# Nanobody mutants against a nucleotidyltransferase domain-containing protein

Target, a nucleotidyltransferase domain-containing protein from the Terrabacteria group: MSSEKGKGEQVATKLPEGDLLQRILEKIVRGYAPERVILFGSYAYGEPRPESDIDLLIIKETERRPLERWVELKRLLRDRNRLIAVSPLVYTPEEVRERLAMGDMFLEEVLKSGEVLYERPSGSRQ

Starting nanobody, numbered sequentially along the chain: EVQLVESGGGLVQAGGSLRLSCVASGIDLYHSPMAWYRQPPGNERDWVATIFARFTYLADSVKGRFTVSRDNAKNTLYLQMNSLEPEDTATYYCWDLPPFIWGQGTLVTVSS

This is the structural model for those sequences.
Amino acid sequence: MSSEKGKGEQVATKLPEGDLLQRILEKIVRGYAPERVILFGSYAYGEPRPESDIDLLIIKETERRPLERWVELKRLLRDRNRLIAVSPLVYTPEEVRERLAMGDMFLEEVLKSGEVLYERPSGSRQ
Amino acid sequence: EVQLVESGGGLVQAGGSLRLSCVASGIDLYHSPMAWYRQPPGNERDWVATIFARFTYLADSVKGRFTVSRDNAKNTLYLQMNSLEPEDTATYYCWDLPPFIWGQGTLVTVSS
């Protein structure tokens, strides 16, 4: 299920090369319905090696507790045949704003230099 | 519930070193971005460092002098502080955005 035209506008993204990222992104968009998915780390701005994690910042409006979000994502992305780990981080839009307001340069770097893989098409969402 | 307990502060002369520890419970440190903040006397809290998975970030004011690390087996976050200066005097806190609770902190006093 890769690179199909006409899959709907929920997948309005640029993807790095590789069908793996496309499949992961499709699982996240269809199964979790996030506001935004951002690739960071070596796959976004470094030199990935075979053992490198795929690092994703997932921005999602939710009332779930942080541990519950993480568990939901890990279950959704479970794939015993995949050798490359996916390392998800799930924040709400407000949590992103709060951490940035406190001066966190990690999150600032992710938002500035990361690759936006998906953004929900909504003009009034945030 | 997440609980964070900082320790390792104390009085040290300028140029000295300290290692701060933050013992966490209720959270897996590898999968959560953890941060060190500090609050100088009479001032607001400032961000010092963040560690998440294999990534580390440091404030410009401490680059080259501080290192952040973690021991996942002990669920403990560390801040190694070298070449301490009087302006490093502050109460140091570890913090994770969810669940949004600050600990009591650990006081570092750097004397001239």
């Amino acid at each position: 299920m890769s690179s199909e035209k006409g899959k709907g506008e929920q997948v309005a993204t640029k993807l790095p090369e590789g069908d793996l990222l496309q499949r992961i992104l499709e699982k996240i968009v269809r199964g979790y319905a996030p506001e935004r998915v951002i690739l960071f780390g070596s796959y976004a701005y470094g030199e990935p090696r075979p053992e490198s994690d795929i690092d994703l910042l997932i921005i999602k409006e939710t009332e779930r507790r942080p541990l519950e979000r993480w568990v939901e994502l890990k279950r959704l992305l479970r794939d015993r045949n995949r050798l490359i780990a996916v390392s998800p981080l799930v924040y709400t839009p407000e949590e992103v704003r709060e951490r940035l307001a406190m001066g966190d340069m990690f999150l600032e770097e992710v938002l500035k230099s990361g690759e936006v893989l998906y953004e929900r098409p909504s003009g009034s969402r945030q | 519930e997440v609980q964070l307990v900082e320790s390792g502060g104390g009085l040290v002369q300028a140029g000295g070193s300290l290692r701060l520890s933050c013992v966490a419970s209720g959270i897996d440190l590898y999968h959560s971005p953890m941060a060190w903040y500090r609050q100088p006397p009479g001032n607001e809290r400032d961000w010092v460092a963040t560690i998440f998975a294999r990534f580390t970030y440091l404030a410009d004011s401490v680059k080259g002098r501080f290192t952040v690390s973690r021991d996942n087996a002990k669920n403990t976050l560390y801040l190694q502080m070298n070449s301490l200066e009087p302006e490093d005097t502050a109460t140091y806190y570890c913090w994770d955005l969810p669940p949004f609770i600050w600990g009591q902190g650990t006081l570092v006093t750097v004397s001239s």

All structures and outcomes here are model predictions, untested by experiment.

## Tyr30Arg/His31Asn/Trp95Ala

The binder's Tyr30 grazes target Asp53, while its His31 and Trp95 rest on target Trp70 and Met102, respectively. What happens when they become arginine, asparagine and alanine?

Result: Predicted affinity is much lower, and no reliable pose emerges. Losing two rings that cover hydrophobic residues may be the cause, though the swaps cannot be separated. The starting design remains the running best.

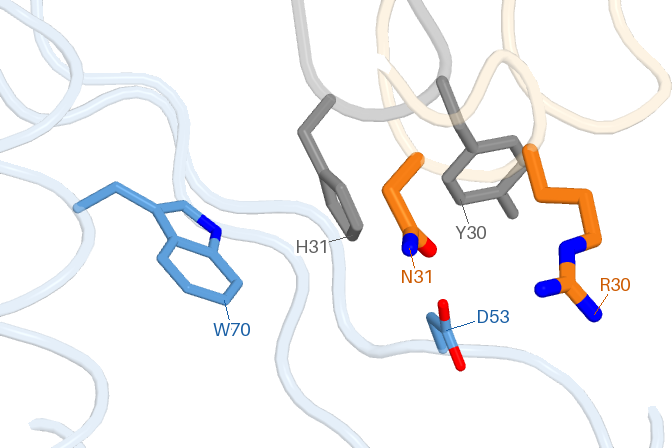
His31Asn and Tyr30Arg near target Asp53 and Trp70, with old side chains gray, new ones orange and target residues blue. Each close-up shows one of several predicted models, with close polar atoms joined by dashes; only those that persist from model to model count as bonds in the text.

## Tyr30Asn/Thr50His/Pro98His

Besides Tyr30, this mutant changes the binder's Thr50, which hydrogen-bonds to target Asp104 and touches Phe106, and its Pro98, which meets target Pro66, Tyr91 and Glu95. How do an asparagine and two histidines fare?

Result: The mutant has far lower predicted affinity and is dropped. Its placement is uncertain, but either histidine could crowd a spot that held a compact residue.

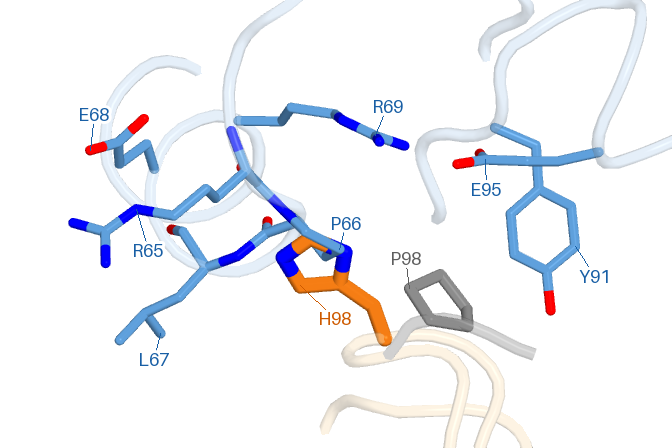
Pro98His, overlaid on the earlier pose, near target Pro66, Tyr91 and Glu95.

## Phe52Pro/Tyr57His/Phe100Leu

In the binder's CDR2 loop, Phe52 lies against target Phe40, Leu89 and Phe106, and Tyr57 against target Phe106 and Glu109. Its Phe100, in CDR3, has no lasting contact. What does replacing all three rings do?

Result: Predicted affinity falls steeply, with no dependable pose, so the running best stands. The swaps probably strip cover from target Phe106, and proline may also distort the loop.

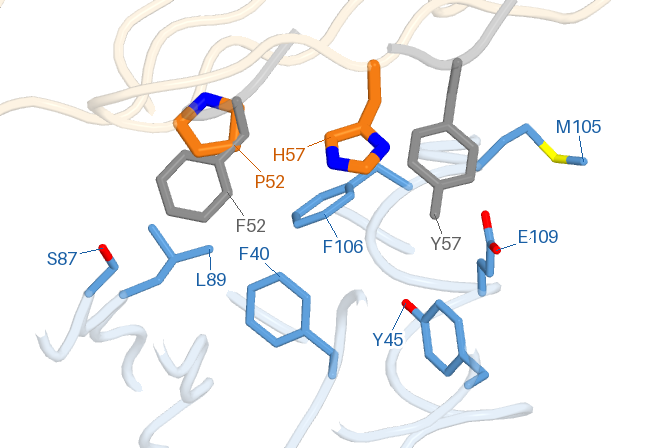
Tyr57His and Phe52Pro near target Phe40, Leu89, Phe106 and Glu109.

## Leu97Phe/Pro99His

The binder's Leu97 sits against target Glu95, Glu98 and Arg99, whereas its Pro99 makes no consistent contact. How does CDR3 respond to phenylalanine and histidine here?

Result: Predicted affinity is far lower, and the pair is discarded. The model cannot place this mutant with confidence. A proline can shape a loop without touching the target, which might matter here, but either swap could be responsible.

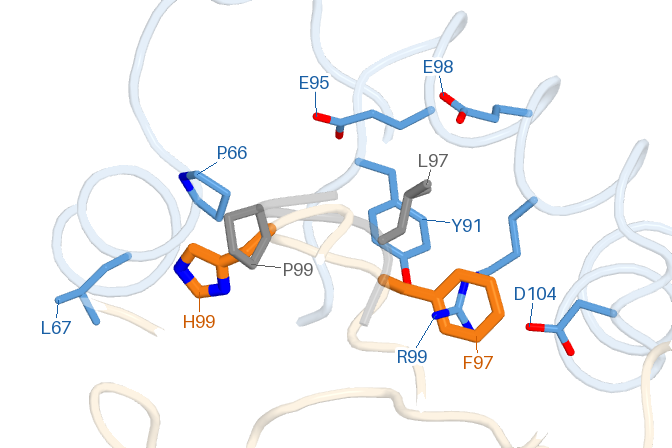
Leu97Phe and Pro99His, overlaid on the earlier pose, near target Tyr91, Glu95, Glu98 and Arg99.

## Tyr57Asp

What if the binder's Tyr57, lying on target Phe106 and Glu109, alone becomes aspartate?

Result: This single swap leaves predicted affinity much lower and the pose unresolved, and it is not kept. Aspartate removes the ring and brings a negative charge near target Glu109, both plausible penalties.

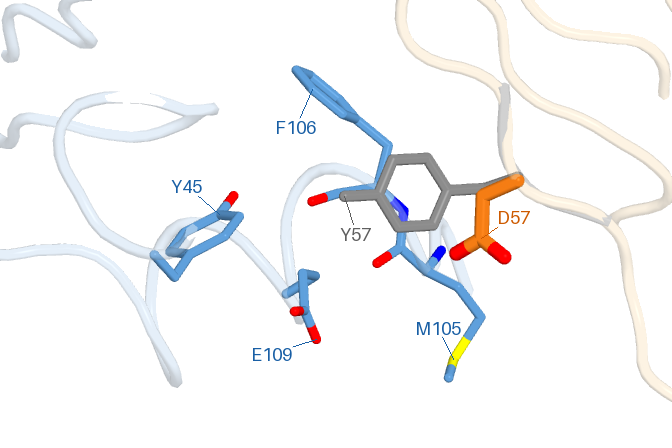
Tyr57Asp, overlaid on the earlier pose, near target Phe106 and Glu109.

## Thr50Ile

The binder's Thr50 touches target Asp104 and Phe106 and hydrogen-bonds to the aspartate. How does isoleucine, similarly branched but nonpolar, compare?

Result: Much lower predicted affinity follows, without a trustworthy pose, so threonine stays. Isoleucine is bulkier and has no hydroxyl, so it may crowd the site or bury the target's carboxylate without a partner.

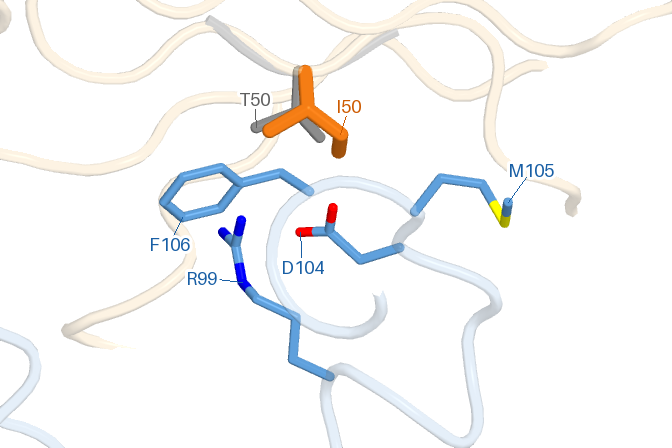
Thr50Ile, overlaid on the earlier pose, near target Asp104 and Phe106.

## Phe52Leu

The binder's Phe52 nestles among target Phe40, Leu89 and Phe106. What does leucine do in its place?

Result: Predicted affinity drops sharply, no convincing pose appears, and the swap is set aside. Hydrophobicity alone seems insufficient, perhaps because leucine lacks the reach and flat face of a ring.

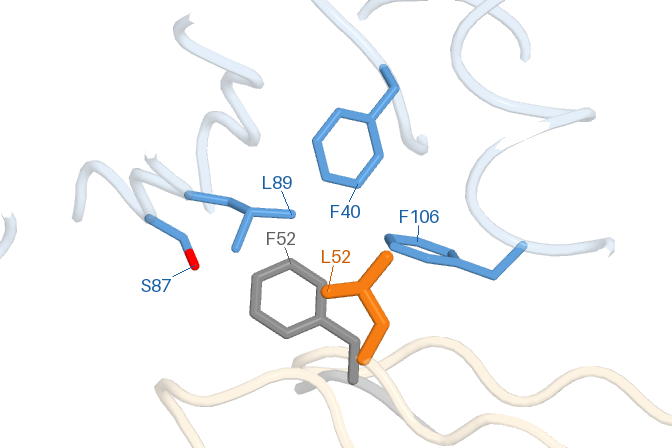
Phe52Leu, overlaid on the earlier pose, near target Phe40, Leu89 and Phe106.

## Tyr57Phe/Pro99His

This mutant removes the hydroxyl from the binder's Tyr57, beside target Phe106 and Glu109, and puts histidine at its Pro99, which has no regular partner. What follows?

Result: Predicted affinity is far lower, with no settled pose, and the starting design still leads. The hydroxyl may matter, but Pro99His has now appeared in two poorly ranked mutants and is equally suspect.

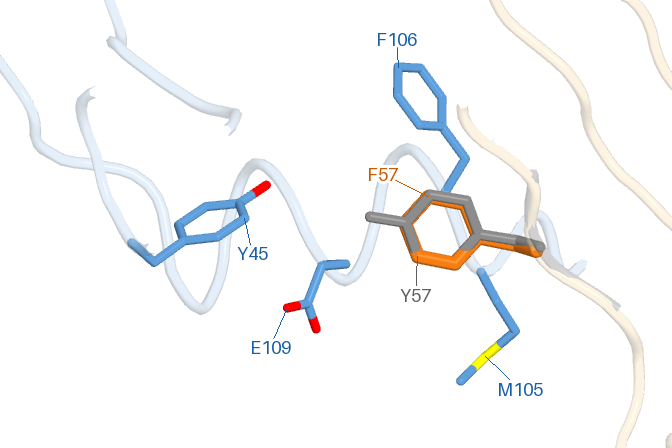
Tyr57Phe, overlaid on the earlier pose, near target Phe106 and Glu109.

## Tyr30Leu/Phe52Tyr/Phe55Arg

The binder's Tyr30 skims target Asp53, its Phe52 meets target Phe40, Leu89 and Phe106, and its Phe55 covers target Phe40, Gly41 and Asp55. What comes of leucine, tyrosine and arginine?

Result: Predicted affinity is higher, and this becomes the running best. Tyr52 stays on target Phe40 and Phe106 and adds a hydrogen bond to target Asp55. Arg55 only brushes target Glu109, and Leu30 has no stable contact.

Elsewhere, the binder's Trp47 gains a backbone hydrogen bond with target Met102, while its Arg54 loses a salt bridge to target Asp55 and its Pro33 a hydrogen bond to target Arg99. The new hydroxyl is a plausible contributor, though the three swaps arrive together.

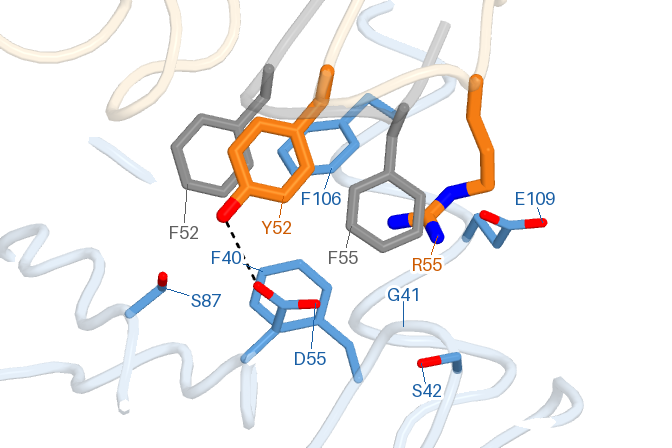
Phe52Tyr and Phe55Arg near target Phe40, Asp55, Phe106 and Glu109.

## Tyr52Met/Arg55Gly

The binder's Tyr52 now bonds to target Asp55 and touches Phe40 and Phe106, while its Arg55 just reaches target Glu109. How do methionine and glycine perform?

Result: The pair gives much lower predicted affinity and no reliable pose, leaving the running best unchanged. Methionine offers neither ring nor hydroxyl, and glycine may loosen CDR2.

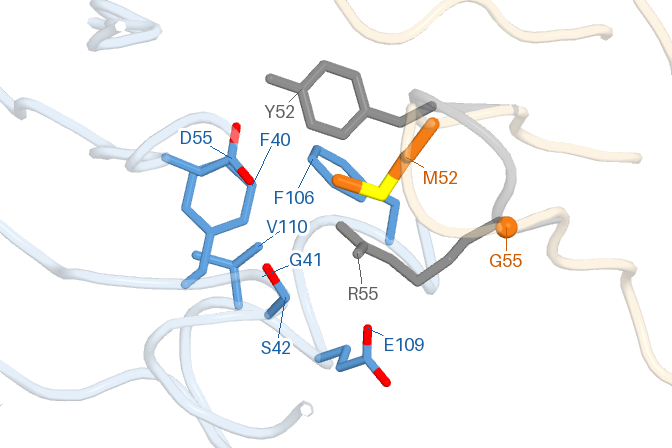
Tyr52Met and Arg55Gly, overlaid on the earlier pose, near target Phe40, Asp55, Phe106 and Glu109.

## Tyr57His

In the running best, the binder's Tyr57 lies on target Phe106 and Glu109 and hydrogen-bonds to the glutamate. What happens with histidine, another polar ring?

Result: Tyrosine stays, because predicted affinity is far lower and the pose uncertain. Histidine is probably too short to cover target Phe106 and reach Glu109 at once.

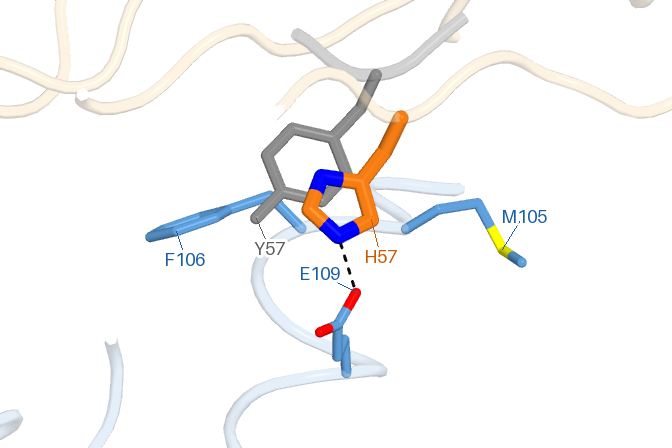
Tyr57His near target Met105, Phe106 and Glu109.

## His31Ile/Arg55Ile/Pro98Leu

The binder's His31 rests on target Trp70, and its Arg55 and Pro98 lightly touch target Glu109 and Pro66, respectively. What is the effect of an aliphatic swap in each loop?

Result: Predicted affinity is much lower, and none is kept. With no dependable pose, contacts cannot explain the loss, although removing proline could alter the shape of CDR3.

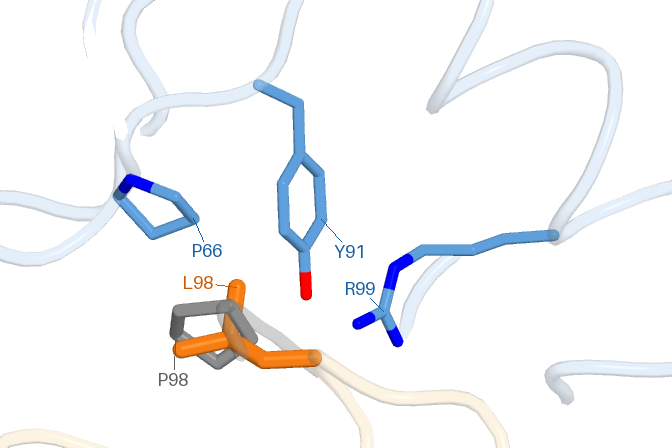
Pro98Leu near target Pro66, Tyr91 and Arg99.

## His31Pro/Leu97Phe

The binder's His31 contacts target Trp70, and its Leu97 now lies against target Tyr91 and Arg99. How do proline and phenylalanine fare together?

Result: Higher predicted affinity makes this the running best. Phe97 sits on target Tyr91, Pro31 grazes target Asp53 and Ser87, and the binder's Leu30 and Pro98 take up contact with target Trp70. Ring-to-ring packing or a repositioned CDR1 could account for the gain. Leu97Phe fared poorly alongside Pro99His, so that earlier loss may reflect its companion or the different background.

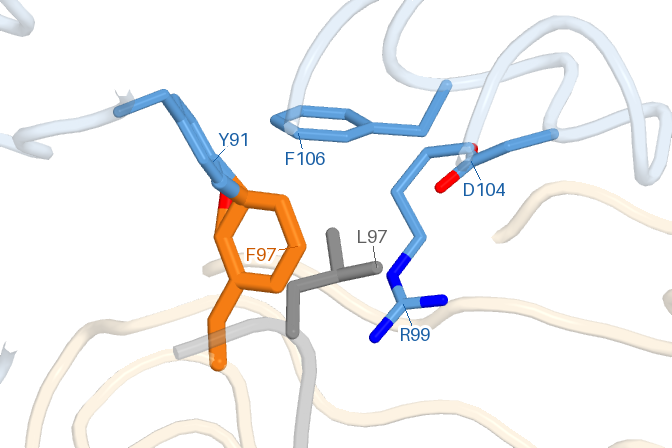
Leu97Phe near target Tyr91, Arg99 and Phe106.

## Pro31Glu/Pro33Leu/Phe97Tyr

The binder's Pro31 skims target Asp53 and Ser87, its Pro33 meets target Leu89 and Phe106, and its Phe97 meets target Tyr91. What do glutamate, leucine and tyrosine bring?

Result: Predicted affinity is higher, and all three carry forward. Tyr97 contacts target Leu89 and Tyr91 and hydrogen-bonds to the backbone of target Val90. Leu33 keeps the proline's partners, while Glu31 has no persistent contact.

The binder's Tyr37 also gains a hydrogen bond to target Arg99 and its Pro99 reaches target Leu67, though its Leu30 leaves target Trp70. Anchoring a ring to the target's backbone may help, but no mutant isolates that effect.

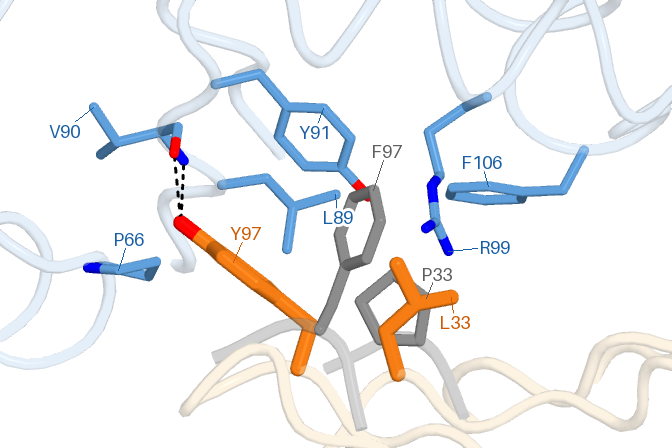
Phe97Tyr and Pro33Leu near target Leu89, Val90, Tyr91 and Phe106.

## Tyr52Phe

The binder's Tyr52 touches target Phe40, Asp55 and Phe106 and hydrogen-bonds to the aspartate. What happens when only its hydroxyl is removed?

Result: Predicted affinity is much lower, so tyrosine remains. Phenylalanine touches the same three target residues but cannot form the hydrogen bond. That bond therefore seems important in this background, probably because it gives the covered carboxylate a partner.

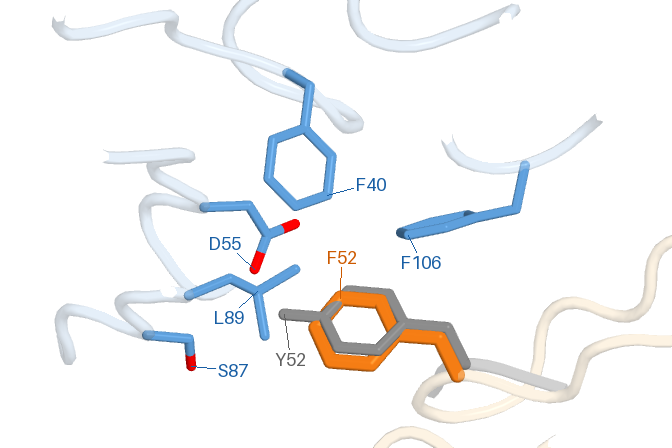
Tyr52Phe near target Phe40, Asp55 and Phe106.

## Tyr52Ala/Arg55Leu/Tyr57Asn

The binder's Tyr52 and Tyr57 both lie on target Phe106 and bond to target Asp55 and Glu109, respectively. Its Arg55 forms a salt bridge with that glutamate at this stage. How do alanine, leucine and asparagine compare?

Result: Predicted affinity is far lower, no credible pose forms, and the mutant is dropped. Removing two rings and partners for both target acids probably dismantles much of the CDR2 interface.

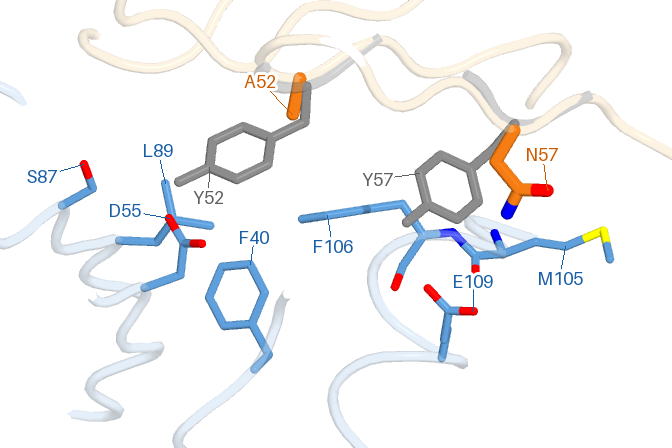
Tyr57Asn and Tyr52Ala, overlaid on the earlier pose, near target Asp55, Phe106 and Glu109.

## Phe100Met

The binder's Phe100 has by now come to rest on target Pro66, Glu95 and Arg99. What does methionine do there?

Result: The swap yields higher predicted affinity and a new running best. Met100 keeps target Pro66 and Glu95 and trades Arg99 for Tyr91. The binder's Trp102 picks up target Met102, while its Pro99 loses target Leu67. A flexible chain may fit this uneven surface better than a rigid ring.

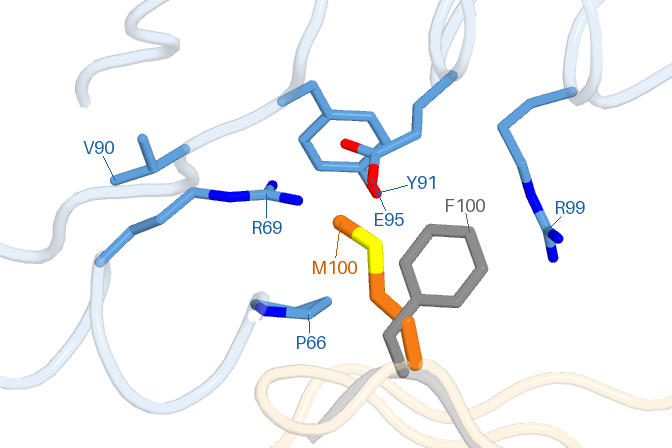
Phe100Met near target Pro66, Tyr91, Glu95 and Arg99.

## Leu33Phe/Tyr52Asn

The binder's Leu33 touches target Leu89 and Phe106, and its Tyr52 spans target Phe40, Asp55 and Phe106. What if position 33 gains a ring while position 52 becomes a small amide?

Result: Predicted affinity falls a long way, and the running best holds. Phe33 keeps the same partners, but Asn52 hardly reaches target Phe106. The binder's Tyr57 loses its packing on target Glu109, while its Arg54 regains a salt bridge to target Asp55. Losing Tyr52 is the likelier cause, though Phe33 is not tested alone.

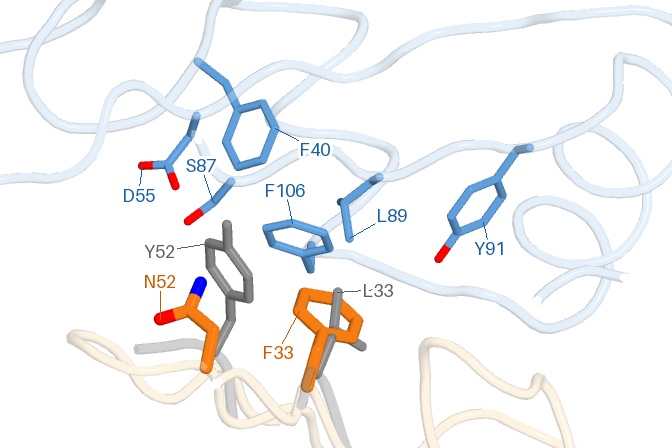
Leu33Phe and Tyr52Asn near target Phe40, Asp55, Leu89 and Phe106.

## Tyr52Ile/Pro98Leu/Met100Gln

The binder's Tyr52 bonds to target Asp55, its Pro98 rests on target Leu67 and Trp70, and its Met100 on target Pro66, Tyr91 and Glu95. What follows from isoleucine, leucine and glutamine?

Result: Predicted affinity is much lower, and the swaps are discarded. Ile52 touches target Phe40 and Phe106 but not Asp55, Gln100 keeps only target Pro66, and the binder's Tyr57 loses target Glu109. Leu98 retains target Trp70 and adds a backbone hydrogen bond with target Leu67, apparently too little to compensate.

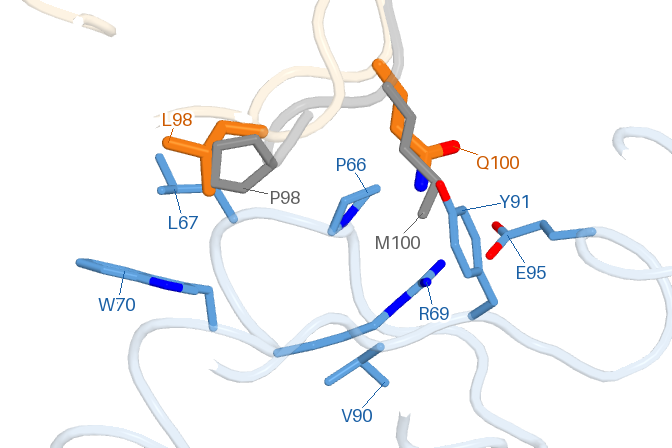
Met100Gln and Pro98Leu near target Pro66, Leu67, Trp70 and Tyr91.

## The overall best design

The best design carries Tyr30Leu/His31Glu/Pro33Leu/Phe52Tyr/Phe55Arg/Leu97Tyr/Phe100Met. Its predicted affinity is far higher than the starting design's, and its interface is modelled with confidence.

Final sequence: EVQLVESGGGLVQAGGSLRLSCVASGIDLLESLMAWYRQPPGNERDWVATIYARRTYLADSVKGRFTVSRDNAKNTLYLQMNSLEPEDTATYYCWDYPPMIWGQGTLVTVSS

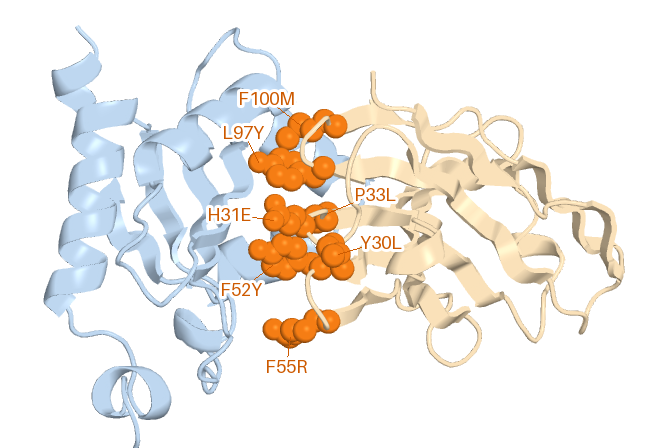
The final complex, with the target pale blue, the binder pale orange and changed side chains as orange spheres.

## What does this target want from a binder?

The predictions favor rings that cover hydrophobic surface while offering a hydroxyl to a polar neighbor. The binder's Tyr52 and Tyr57 both lie on target Phe106 and bond to target Asp55 and Glu109, respectively. Its Tyr97 covers target Trp70, Leu89 and Tyr91 and bonds to the Val90 backbone. Evidence for the hydroxyl is clearest at position 52.

Around these, the models favor nonpolar packing: binder Leu33 on target Leu89 and Phe106, binder Pro98 on target Leu67 and Trp70, and flexible binder Met100 on target Pro66, Tyr91 and Glu95. A small threonine suits position 50, beside target Phe106. The binder's aromatic Tyr37, Trp47, Trp95 and Trp102 cover target Arg99 and the stretch from Met102 to Met105.

The predictions disfavor replacing the binder's Tyr52 or Tyr57, especially with smaller residues or an acid near target Glu109, and enlarging its Thr50. Mutants that replace its Pro98 or Pro99 also have lower predicted affinity, although those swaps never appear alone.